Nanobody replacements against a sigma-70 factor

The target is DNA-directed RNA polymerase sigma-70 factor from Actinomycetes.

Target sequence: MSEQDAACIERSRRDPEAFAEVFRRYAPDLTRYVTRRLGRDAADDVVAETFLAAFRQRDRYDPARPSARPWLYGIATNQMGRHVRAEVRQLRVLERTGTDQVTAPFTDRSDDRVSAQASGRSLAGALAALPKGHRDALLLIAWADLNYEETAQALGVRLGTVRSRVSHAAPRTRQEQSDNGGGHP

Starting nanobody binder, numbered sequentially along the chain: DVQLVESGGGLVQPGGSLRLSCAASGRTSSIKAYGWFRQAPGKAREFVVAISSDGSTEDAVSLEGRFTISRDNAKNTVYLQINSLRPEDTAVYYCASSFVRSPKNLPSAIFYPYWGQGTLVTVSS

A model of the two together, with the target as the first chain:
């Protein structure tokens, strides 16, 4: 069994190099998620900023949490807020390719259901029309594969707030097809 | 998973020059930074130079520009050019890599999860 993230982060308070394991575990997936949201160029900056911020605040990590994943995605969400132009540009890319093209596939079943309900390019429009908090909650679940509780942790909101935001952002079609798409990592 | 293999170490005279190589294999397309570190006997490991995926470089101020990093993307190889060698440069030199760009003003081993086994450079007095 691998050392828990909490134990690794705690050890890093005395041995900073122990934190490199967190980078090894999560950098590839985090980069993939941020790239999907902001495009490649902005993603490299955000990922680096995220891990630097995580390292600097590692003594604030809640040791009762076994996984650093929601914590890191929360920090990344915060950093992405400083890259509004990149996010807008990436939504335009999604708009141009639409749901009828295979060049922008969603790897989550939730993404496929949303695409199937939206005509062509309306997915990008629907995402752009969401308040930032709603878009963040939806995409953490749909693109980063966080469950509702992990998403609540990442965004610093109550679970009920996540449920409400997802309900407004991903209507009945998501719920009718599967609870497994929204419930478990 | 990234594997790194250093080569080019050996015995050199003070004032000389040496070029170390680091060949990367595995998930090399995911690498965002390469760094060179060194560890003298009985001393802590210290940062030497780094190169990021955008081509930018950073070197340790205390080494006074005597250490230059370069990269050959076609060969997945990075190089460390060491000039004006001094006896205090005697150390094991390590190549390291990361999926995260090395932050400016904080070039630290914590950003490098992947390491080679090292190559020894000895500068005779």
């Amino acid at each position: 069994m691998s050392e828990q993230d909490a134990a690794c982060i705690e050890r890093s308070r005395r041995d900073p190099e122990a934190f490199a394991e967190v980078f090894r575990r999560y950098a590839p997936d985090l980069t993939r998620y941020v790239t999907r949201r902001l495009g490649r160029d902005a993603a490299d900056d955000v990922v680096a900023e995220t891990f630097l911020a995580a390292f600097r605040q590692r003594d604030r990590y809640d040791p009762a949490r076994p996984s650093a994943r929601p914590w890191l995605y929360g920090i990344a969400t915060n950093q992405m807020g400083r890259h509004v132009r990149a996010e807008v540009r990436q939504l335009r890319v999604l708009e141009r390719t639409g749901t009828d093209q295979v060049t922008a596939p969603f790897t989550d079943r939730s993404d496929d259901r949303v695409s199937a309900q939206a005509s062509g390019r309306s997915l990008a429009g629907a995402l752009a029309a969401l308040p930032k908090g709603h878009r963040d909650a939806l995409l953490l679940i749909a693109w980063a594969d966080l469950n509702y509780e992990e998403t609540a942790q990442a965004l610093g909101v109550r679970l009920g707030t996540v449920r409400s935001r997802v309900s407004h952002a991903a209507p009945r079609t998501r719920q009718e097809q599967s609870d497994n798409g929204g419930g478990h990592p | 998973d990234v594997q790194l293999v250093e080569s080019g170490g050996g015995l050199v005279q003070p004032g000389g020059s040496l070029r170390l190589s680091c060949a990367a294999s595995g998930r090399t397309s995911s690498i965002k930074a390469y760094g060179w570190f060194r560890q003298a006997p009985g001393k802590a490991r210290e940062f030497v130079v780094a190169i990021s995926s955008d081509g930018s470089t950073e070197d340790a101020v205390s080494l006074e520009g005597r250490f230059t990093i370069s990269r050959d993307n076609a060969k997945n190889t990075v190089y460390l050019q060491i000039n004006s060698l001094r006896p205090e440069d005697t150390a094991v030199y390590y190549c390291a890599s990361s999926f995260v760009r090395s932050p400016k003003n904080l070039p630290s081993a914590i950003f490098y999860p992947y390491w080679g086994q090292g190559t020894l450079v000895t500068v005779s007095s």

All structures and binding changes here are computed predictions, not experimental observations.

1. Q: Binder Tyr114, in the CDR3 loop, rests against target Arg24. Is Tyr114 to Val predicted to be enhancing, neutral or detrimental for affinity? A: Strongly detrimental. The mutant cannot be placed reliably on the target. An aromatic ring can lie along an arginine side chain, and valine is probably too short to do so. The starting nanobody remains the working design.

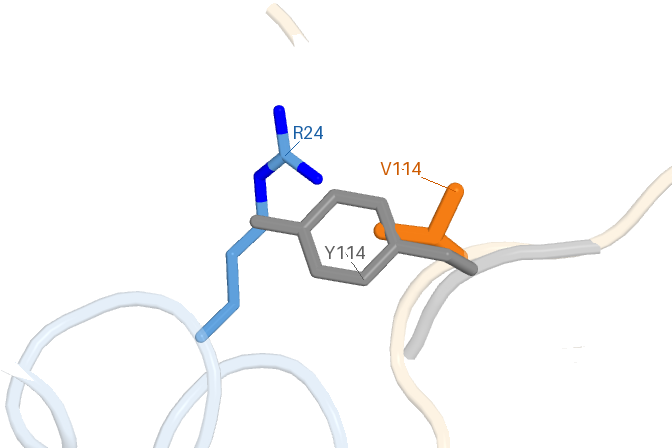
Tyr114 to Val beside target Arg24, with the old side chain gray, the new one orange and target residues blue. Each close-up shows one of several predicted models, with close polar atoms joined by dashes; a bond that most other predictions lack is treated as absent in the text.

2. Q: Binder Pro113, also in CDR3, lies against target Ala20 and Arg24. What is the expected affinity change for Pro113 to Trp? A: A large decrease. No dependable pose emerges, perhaps because the bulky indole has no room so close to the target helix. Proline stays.

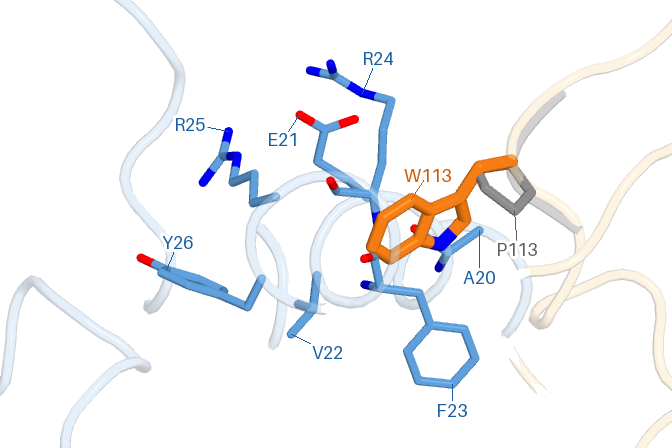
Pro113 to Trp, laid onto the earlier pose, near target Ala20, Phe23 and Arg24.

3. Q: Binder Ser53, in CDR2, grazes target Asp44. In CDR3, Arg101 forms salt bridges with target Asp44 and Asp45, and Ile110 touches target Pro16, Glu17 and Phe55. Do Ser53 to Tyr, Arg101 to Leu and Ile110 to Phe together improve predicted binding, or are they a liability? A: They are a serious liability, leaving the pose uncertain. Lost charge pairing or added bulk could be responsible, and the mutant is discarded.

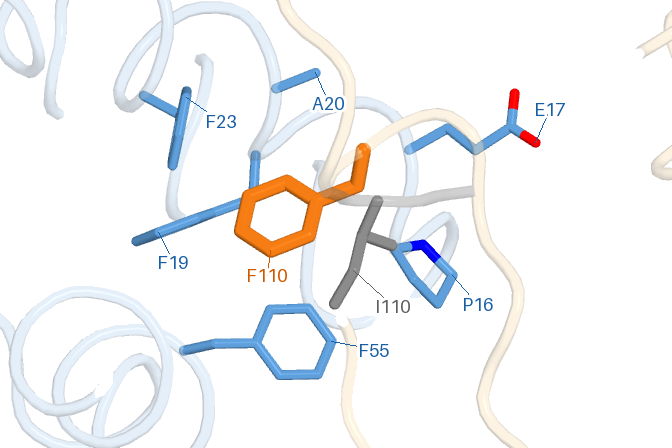
Ile110 to Phe near target Pro16, Glu17 and Phe55.

4. Q: Binder Asn105, in CDR3, has no stable contact with the target. Briefly, what does Asn105 to Tyr do to predicted binding? A: It improves it greatly. Tyr105 lies against target Asp45, Ala48, Glu49 and Leu52 and hydrogen-bonds to Glu49. A ring with a polar tip seems well suited to this partly nonpolar, partly acidic helix face. The pose shifts, bringing binder Phe99 and Val100 onto target Phe23, while binder Lys32 loses its salt bridge to target Asp44. This mutant becomes the working design.

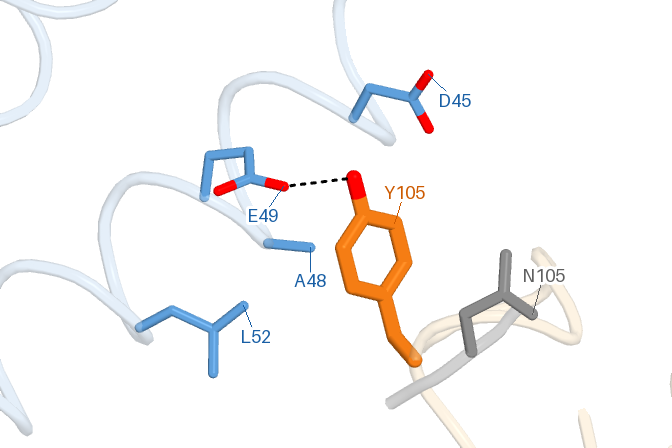
Asn105 to Tyr among target Asp45, Ala48, Glu49 and Leu52, with the old binder laid onto the new pose.

5. Q: In CDR3, Lys104 pairs with target Asp45, Ala109 touches target Glu17, and Phe111 contacts target Phe23, Ala48 and Leu52. Which is predicted to bind more strongly, the working design or a mutant with Lys104 to Arg, Ala109 to Gly and Phe111 to Leu? A: The working design, which stays. Arg104 preserves the salt bridge, but Gly109 loses target Glu17 and Leu111 loses target Ala48. Thinner packing may explain the decline, though no replacement is tested alone.

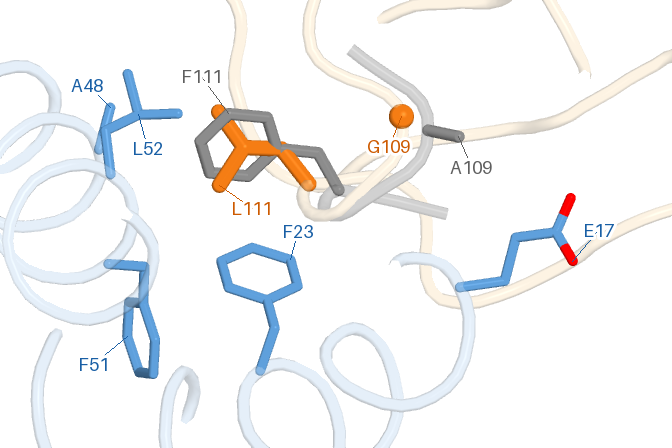
Phe111 to Leu and Ala109 to Gly near target Glu17, Phe23, Ala48 and Leu52.

6. Q: Binder Phe111 spans target Phe23, Ala48 and Leu52. Is predicted binding up, down or flat after Phe111 to Ile alone? A: Sharply down. Ile111 reaches only target Phe23, and binder Tyr114 comes off target Arg24. Isoleucine branches next to the backbone, a shape that may keep it from bridging the two target helices. Phenylalanine stays.

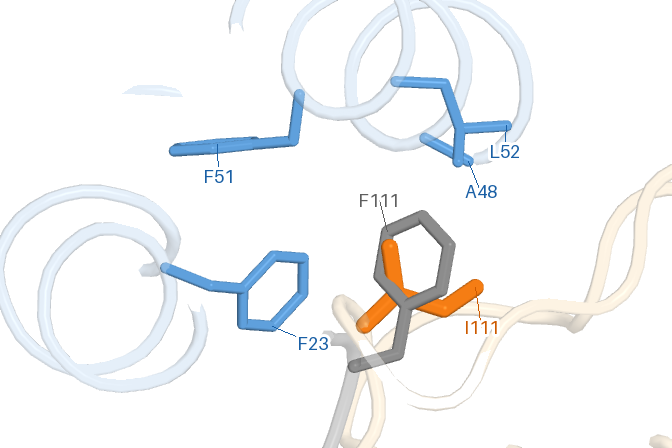
Phe111 to Ile near target Phe23, Ala48 and Leu52.

7. Q: Binder Phe99, in CDR3, touches target Phe23, Arg24 and Pro28. Lys104 pairs with target Asp45, and Phe111 meets target Phe23, Ala48 and Leu52. Is combining Phe99 to Leu, Lys104 to Arg and Phe111 to Leu predicted to be enhancing, neutral or detrimental? A: Detrimental. Leu111 keeps its predecessor's contacts, but Leu99 touches only target Ala27 and Pro28, and Arg104 loses the salt bridge. These losses may outweigh new contacts elsewhere, including a hydrogen bond from binder Ser102 to target Asp45. The mutant is dropped.

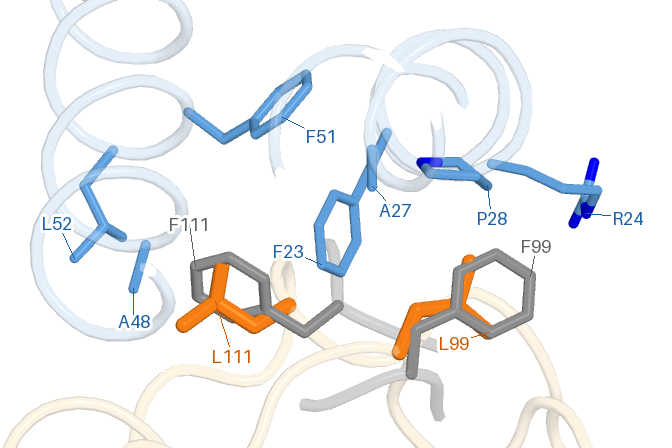
Phe111 to Leu and Phe99 to Leu near target Phe23, Ala27, Pro28 and Leu52.

8. Q: Binder Ile110 now sits among target Phe19, Leu52 and Phe55. What is the expected affinity change for Ile110 to Tyr? A: A large decrease. Tyr110 trades target Leu52 for Phe51, hydrogen-bonding to its backbone, while binder Tyr105 loses its hydrogen bond to target Glu49. The larger ring probably fits this hydrophobic patch poorly and unsettles the loop. Isoleucine stays.

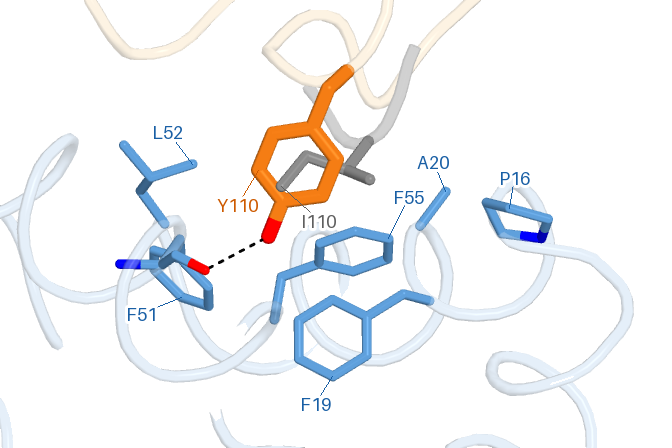
Ile110 to Tyr among target Phe19, Phe51, Leu52 and Phe55.

9. Q: In CDR3, Val100 touches target Phe23, Ser102 brushes target Asp45, and Phe111 meets target Phe23, Ala48 and Leu52. Do Val100 to Ile, Ser102 to Asn and Phe111 to Leu improve predicted binding, or are they a liability? A: They improve it. Ile100 adds target Ala48, Asn102 hydrogen-bonds to target Asp45, and Leu111 retains the contacts of Phe111. The backbone of binder Arg101 also gains a hydrogen bond to target Asp44. Fuller packing and added polar bonds plausibly share the credit. All three replacements enter the working design.

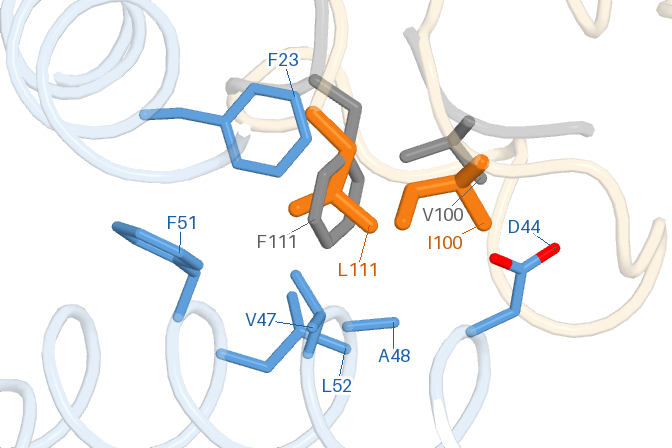
Phe111 to Leu and Val100 to Ile near target Phe23, Ala48 and Leu52.

10. Q: Binder Ser98, at the base of CDR3, skims target Phe23. Arg101 bonds through its backbone to target Asp44, and Ile110 contacts target Phe19, Leu52 and Phe55. Briefly, what do Ser98 to Leu, Arg101 to Tyr and Ile110 to Val do to predicted binding? A: They impair it severely. Val110 keeps the same neighbors, but Leu98 finds no lasting contact and Tyr101 loses the hydrogen bond. Binder Phe99 also leaves target Phe23 and Pro28, suggesting that this stretch of loop is displaced. None is kept.

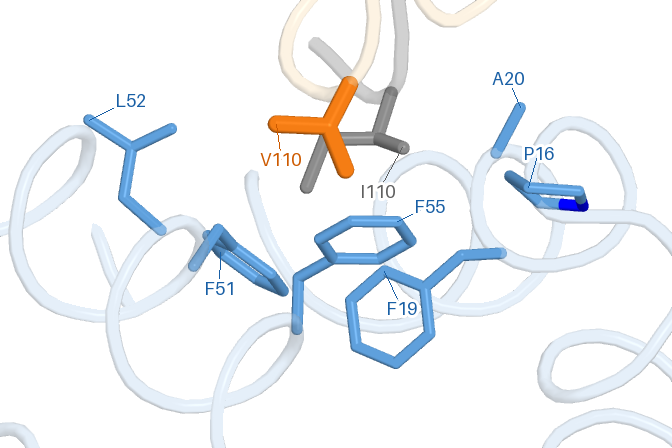
Ile110 to Val beside target Phe19, Leu52 and Phe55.

11. Q: Binder Arg101 has its backbone bond to target Asp44, Lys104 now lacks a steady partner, and Pro113 rests on target Phe23 and Arg24. Which is predicted to bind more strongly, the working design or a mutant with Arg101 to Leu, Lys104 to Arg and Pro113 to Gly? A: Neither, as they look about equivalent. Leu101 keeps the backbone bond, Arg104 remains unengaged, and Gly113 only grazes proline's former partners. In this pose, the charge at 101 and the proline ring appear dispensable. The working design is unchanged.

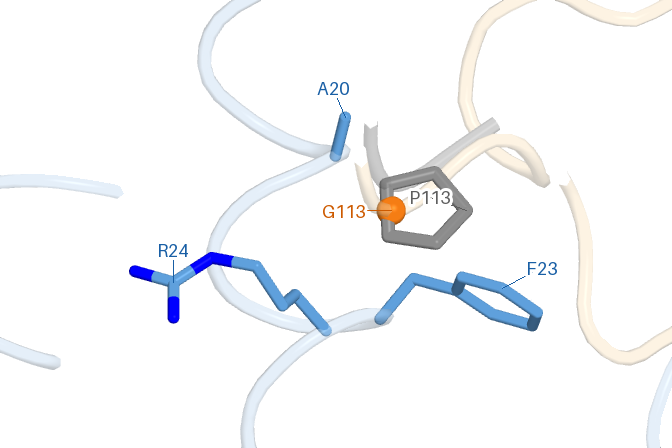
Pro113 to Gly near target Ala20, Phe23 and Arg24.

12. Q: Binder Ile100 touches target Phe23 and Ala48, Ser108 in CDR3 brushes target Leu52, and Ile110 contacts target Phe19, Leu52 and Phe55. Is predicted binding up, down or flat after Ile100 to Trp, Ser108 to Asn and Ile110 to Val? A: Far down. Asn108 settles against target Leu52, but Val110 retains only target Phe55. Trp100 leaves target Phe23 to lie on Val47, Ala48 and Phe51, and binder Arg101 loses its backbone bond. Too much bulk at 100 and too little at 110 may both contribute. The mutant is set aside.

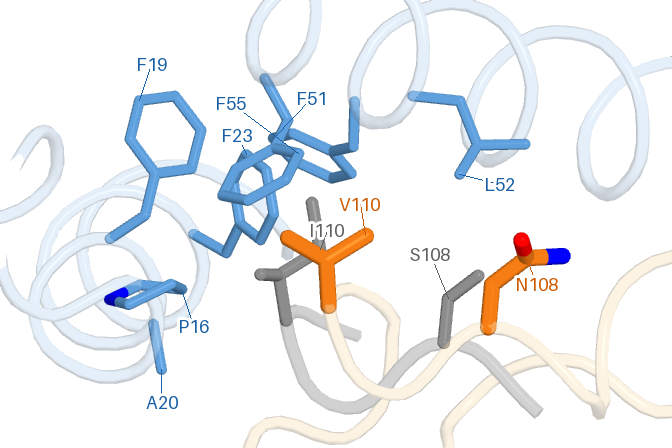
Ile110 to Val and Ser108 to Asn near target Phe19, Leu52 and Phe55.

13. Q: Binder Ile100 meets target Phe23 and Ala48, Arg101 bonds to target Asp44, and Tyr105 covers target Asp45, Ala48, Glu49 and Leu52. Is combining Ile100 to Gly, Arg101 to His and Tyr105 to Trp predicted to be enhancing, neutral or detrimental? A: Highly detrimental, with no trustworthy pose. Glycine removes a hydrophobic side chain and tryptophan lacks tyrosine's hydroxyl, either of which could matter. The working design stands.

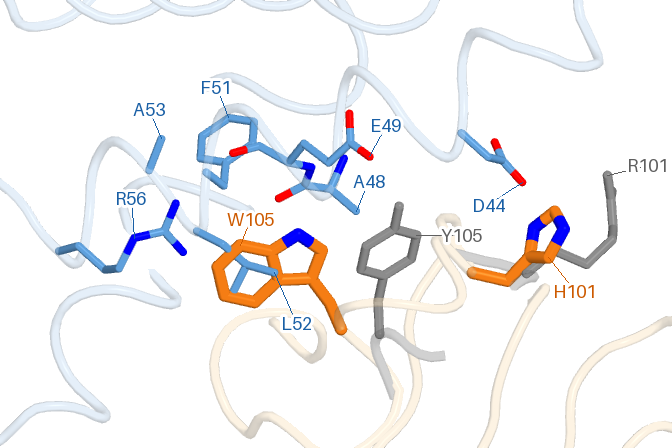
Tyr105 to Trp and Arg101 to His, laid onto the earlier pose, near target Asp44, Glu49 and Leu52.

14. Q: Binder Phe99 lies on target Phe23, Ala27 and Pro28, Arg101 bonds to target Asp44, and Pro113 touches target Phe23 and Arg24. What is the expected affinity change for Phe99 to Leu, Arg101 to Gln and Pro113 to Gly together? A: An increase. Leu99 keeps the same partners, Gln101 preserves the backbone bond, and Gly113 makes only glancing contact. The contacts do not explain the gain. All three replacements join the working design.

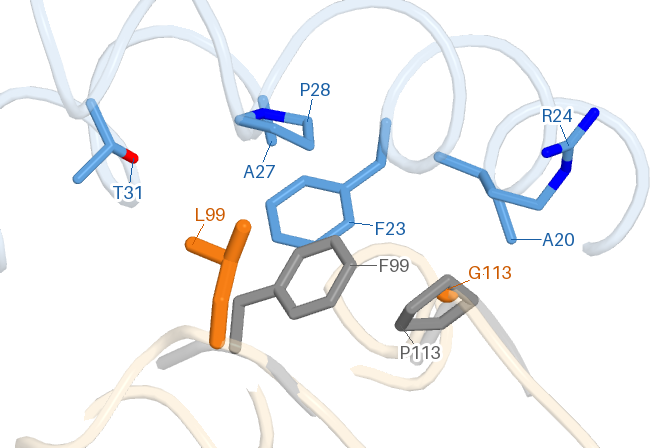
Phe99 to Leu and Pro113 to Gly near target Phe23, Arg24, Ala27 and Pro28.

15. Q: Binder Ser98 skims target Phe23, Ile100 now touches target Phe23, Val47 and Ala48, and Ile110 meets target Phe19, Leu52 and Phe55. Do Ser98 to Thr, Ile100 to Leu and Ile110 to Tyr improve predicted binding, or are they a liability? A: They are a liability. Thr98 changes little, Leu100 adds target Asp44, and Tyr110 adds target Ala20, but binder Leu111 loses target Ala48. Tyr110 is the likeliest cause, given its effect alone in mutant 8. None is carried forward.

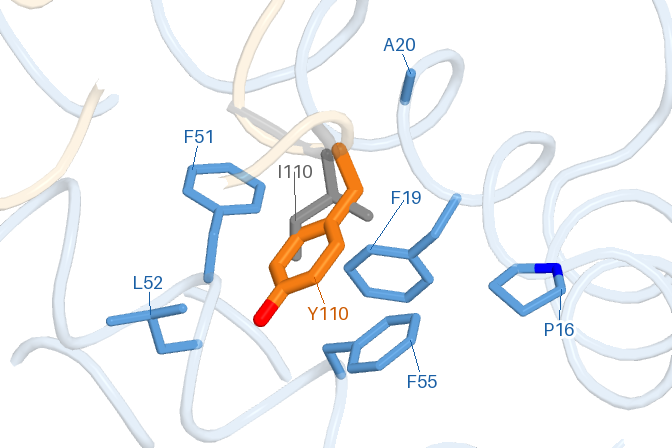
Ile110 to Tyr near target Phe19, Ala20, Leu52 and Phe55.

16. Q: Binder Leu111 spans target Phe23, Ala48 and Leu52, Gly113 grazes target Phe23 and Arg24, and Tyr114 rests on Arg24. Briefly, what do Leu111 to Ser, Gly113 to Phe and Tyr114 to Ala do to predicted binding? A: They impair it greatly. Ser111 and Ala114 hardly reach the target, while Phe113 lies on target Ala20 and Phe23 and forms a backbone hydrogen bond with Glu17. The pose shifts, pulling binder Leu99 off target Ala27 and Pro28 and putting binder Arg27 near the like-charged target Arg24. The new contacts probably cannot offset the lost packing, and the mutant is dropped.

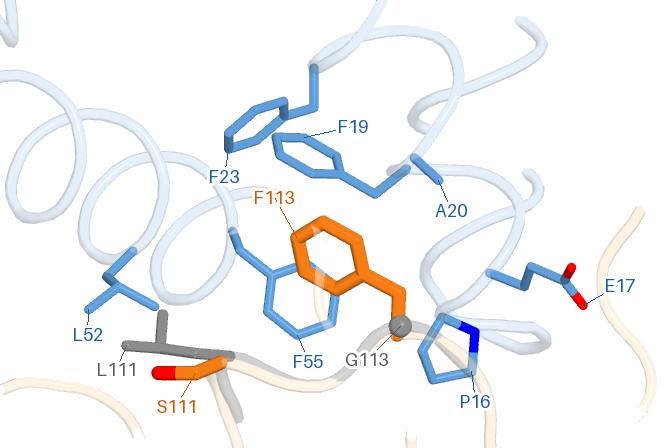
Gly113 to Phe and Leu111 to Ser near target Glu17, Ala20, Phe23 and Leu52, with the old binder laid onto the new pose.

17. Q: Binder Ile100 contacts target Phe23, Val47 and Ala48, Tyr112 in CDR3 brushes target Ala20 and Phe23, and Tyr114 lies on target Arg24. Which is predicted to bind more strongly, the working design or a mutant with Ile100 to Thr, Tyr112 to Pro and Tyr114 to Lys? A: The working design, by a wide margin, so it stays. The mutant has no reliable pose. Polarity at 100, a constrained backbone at 112 and a positive charge facing target Arg24 are all possible causes.

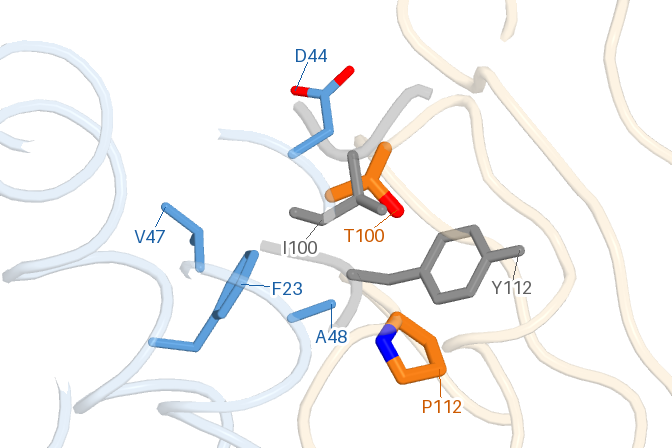
Ile100 to Thr and Tyr112 to Pro near target Phe23, Val47 and Ala48.

The best design overall is mutant 14, which has a confidently modelled interface and is predicted to bind far better than the start. It carries Phe99 to Leu, Val100 to Ile, Arg101 to Gln, Ser102 to Asn, Asn105 to Tyr, Phe111 to Leu and Pro113 to Gly.

Final sequence: DVQLVESGGGLVQPGGSLRLSCAASGRTSSIKAYGWFRQAPGKAREFVVAISSDGSTEDAVSLEGRFTISRDNAKNTVYLQINSLRPEDTAVYYCASSLIQNPKYLPSAILYGYWGQGTLVTVSS

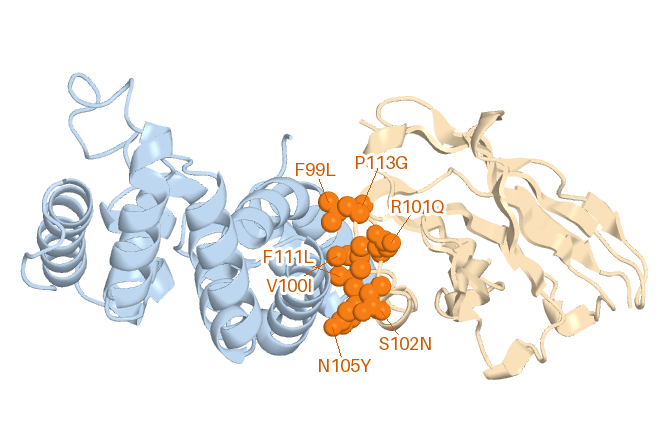
The final complex, with the target pale blue, the binder pale orange and side chains that differ from the start as orange spheres.

For this target, the predictions favor a CDR3 that lays medium-sized hydrophobic side chains across the helices. Binder Leu99 covers target Phe23, Ala27 and Pro28, and Ile100 covers Phe23, Val47 and Ala48. Binder Ile110 fits among target Phe19, Leu52 and Phe55, while leucine or phenylalanine at 111 bridges Phe23, Ala48 and Leu52.

Around that core, the clearest predicted gain comes from binder Tyr105, which packs along the helix and hydrogen-bonds to target Glu49. Target Asp44 and Asp45 are served without salt bridges, by the binder backbone at 101 and 102 and by Asn102's bond to Asp45. Binder Tyr114 is best left against target Arg24, and framework Arg45 adds contact with target Glu17.

The predictions argue against tyrosine at binder position 110, isoleucine at 111, tryptophan at 113 and valine at 114, each costly on its own. Very large, very small or polar residues at 100 also look unfavorable, though they appear only alongside other replacements.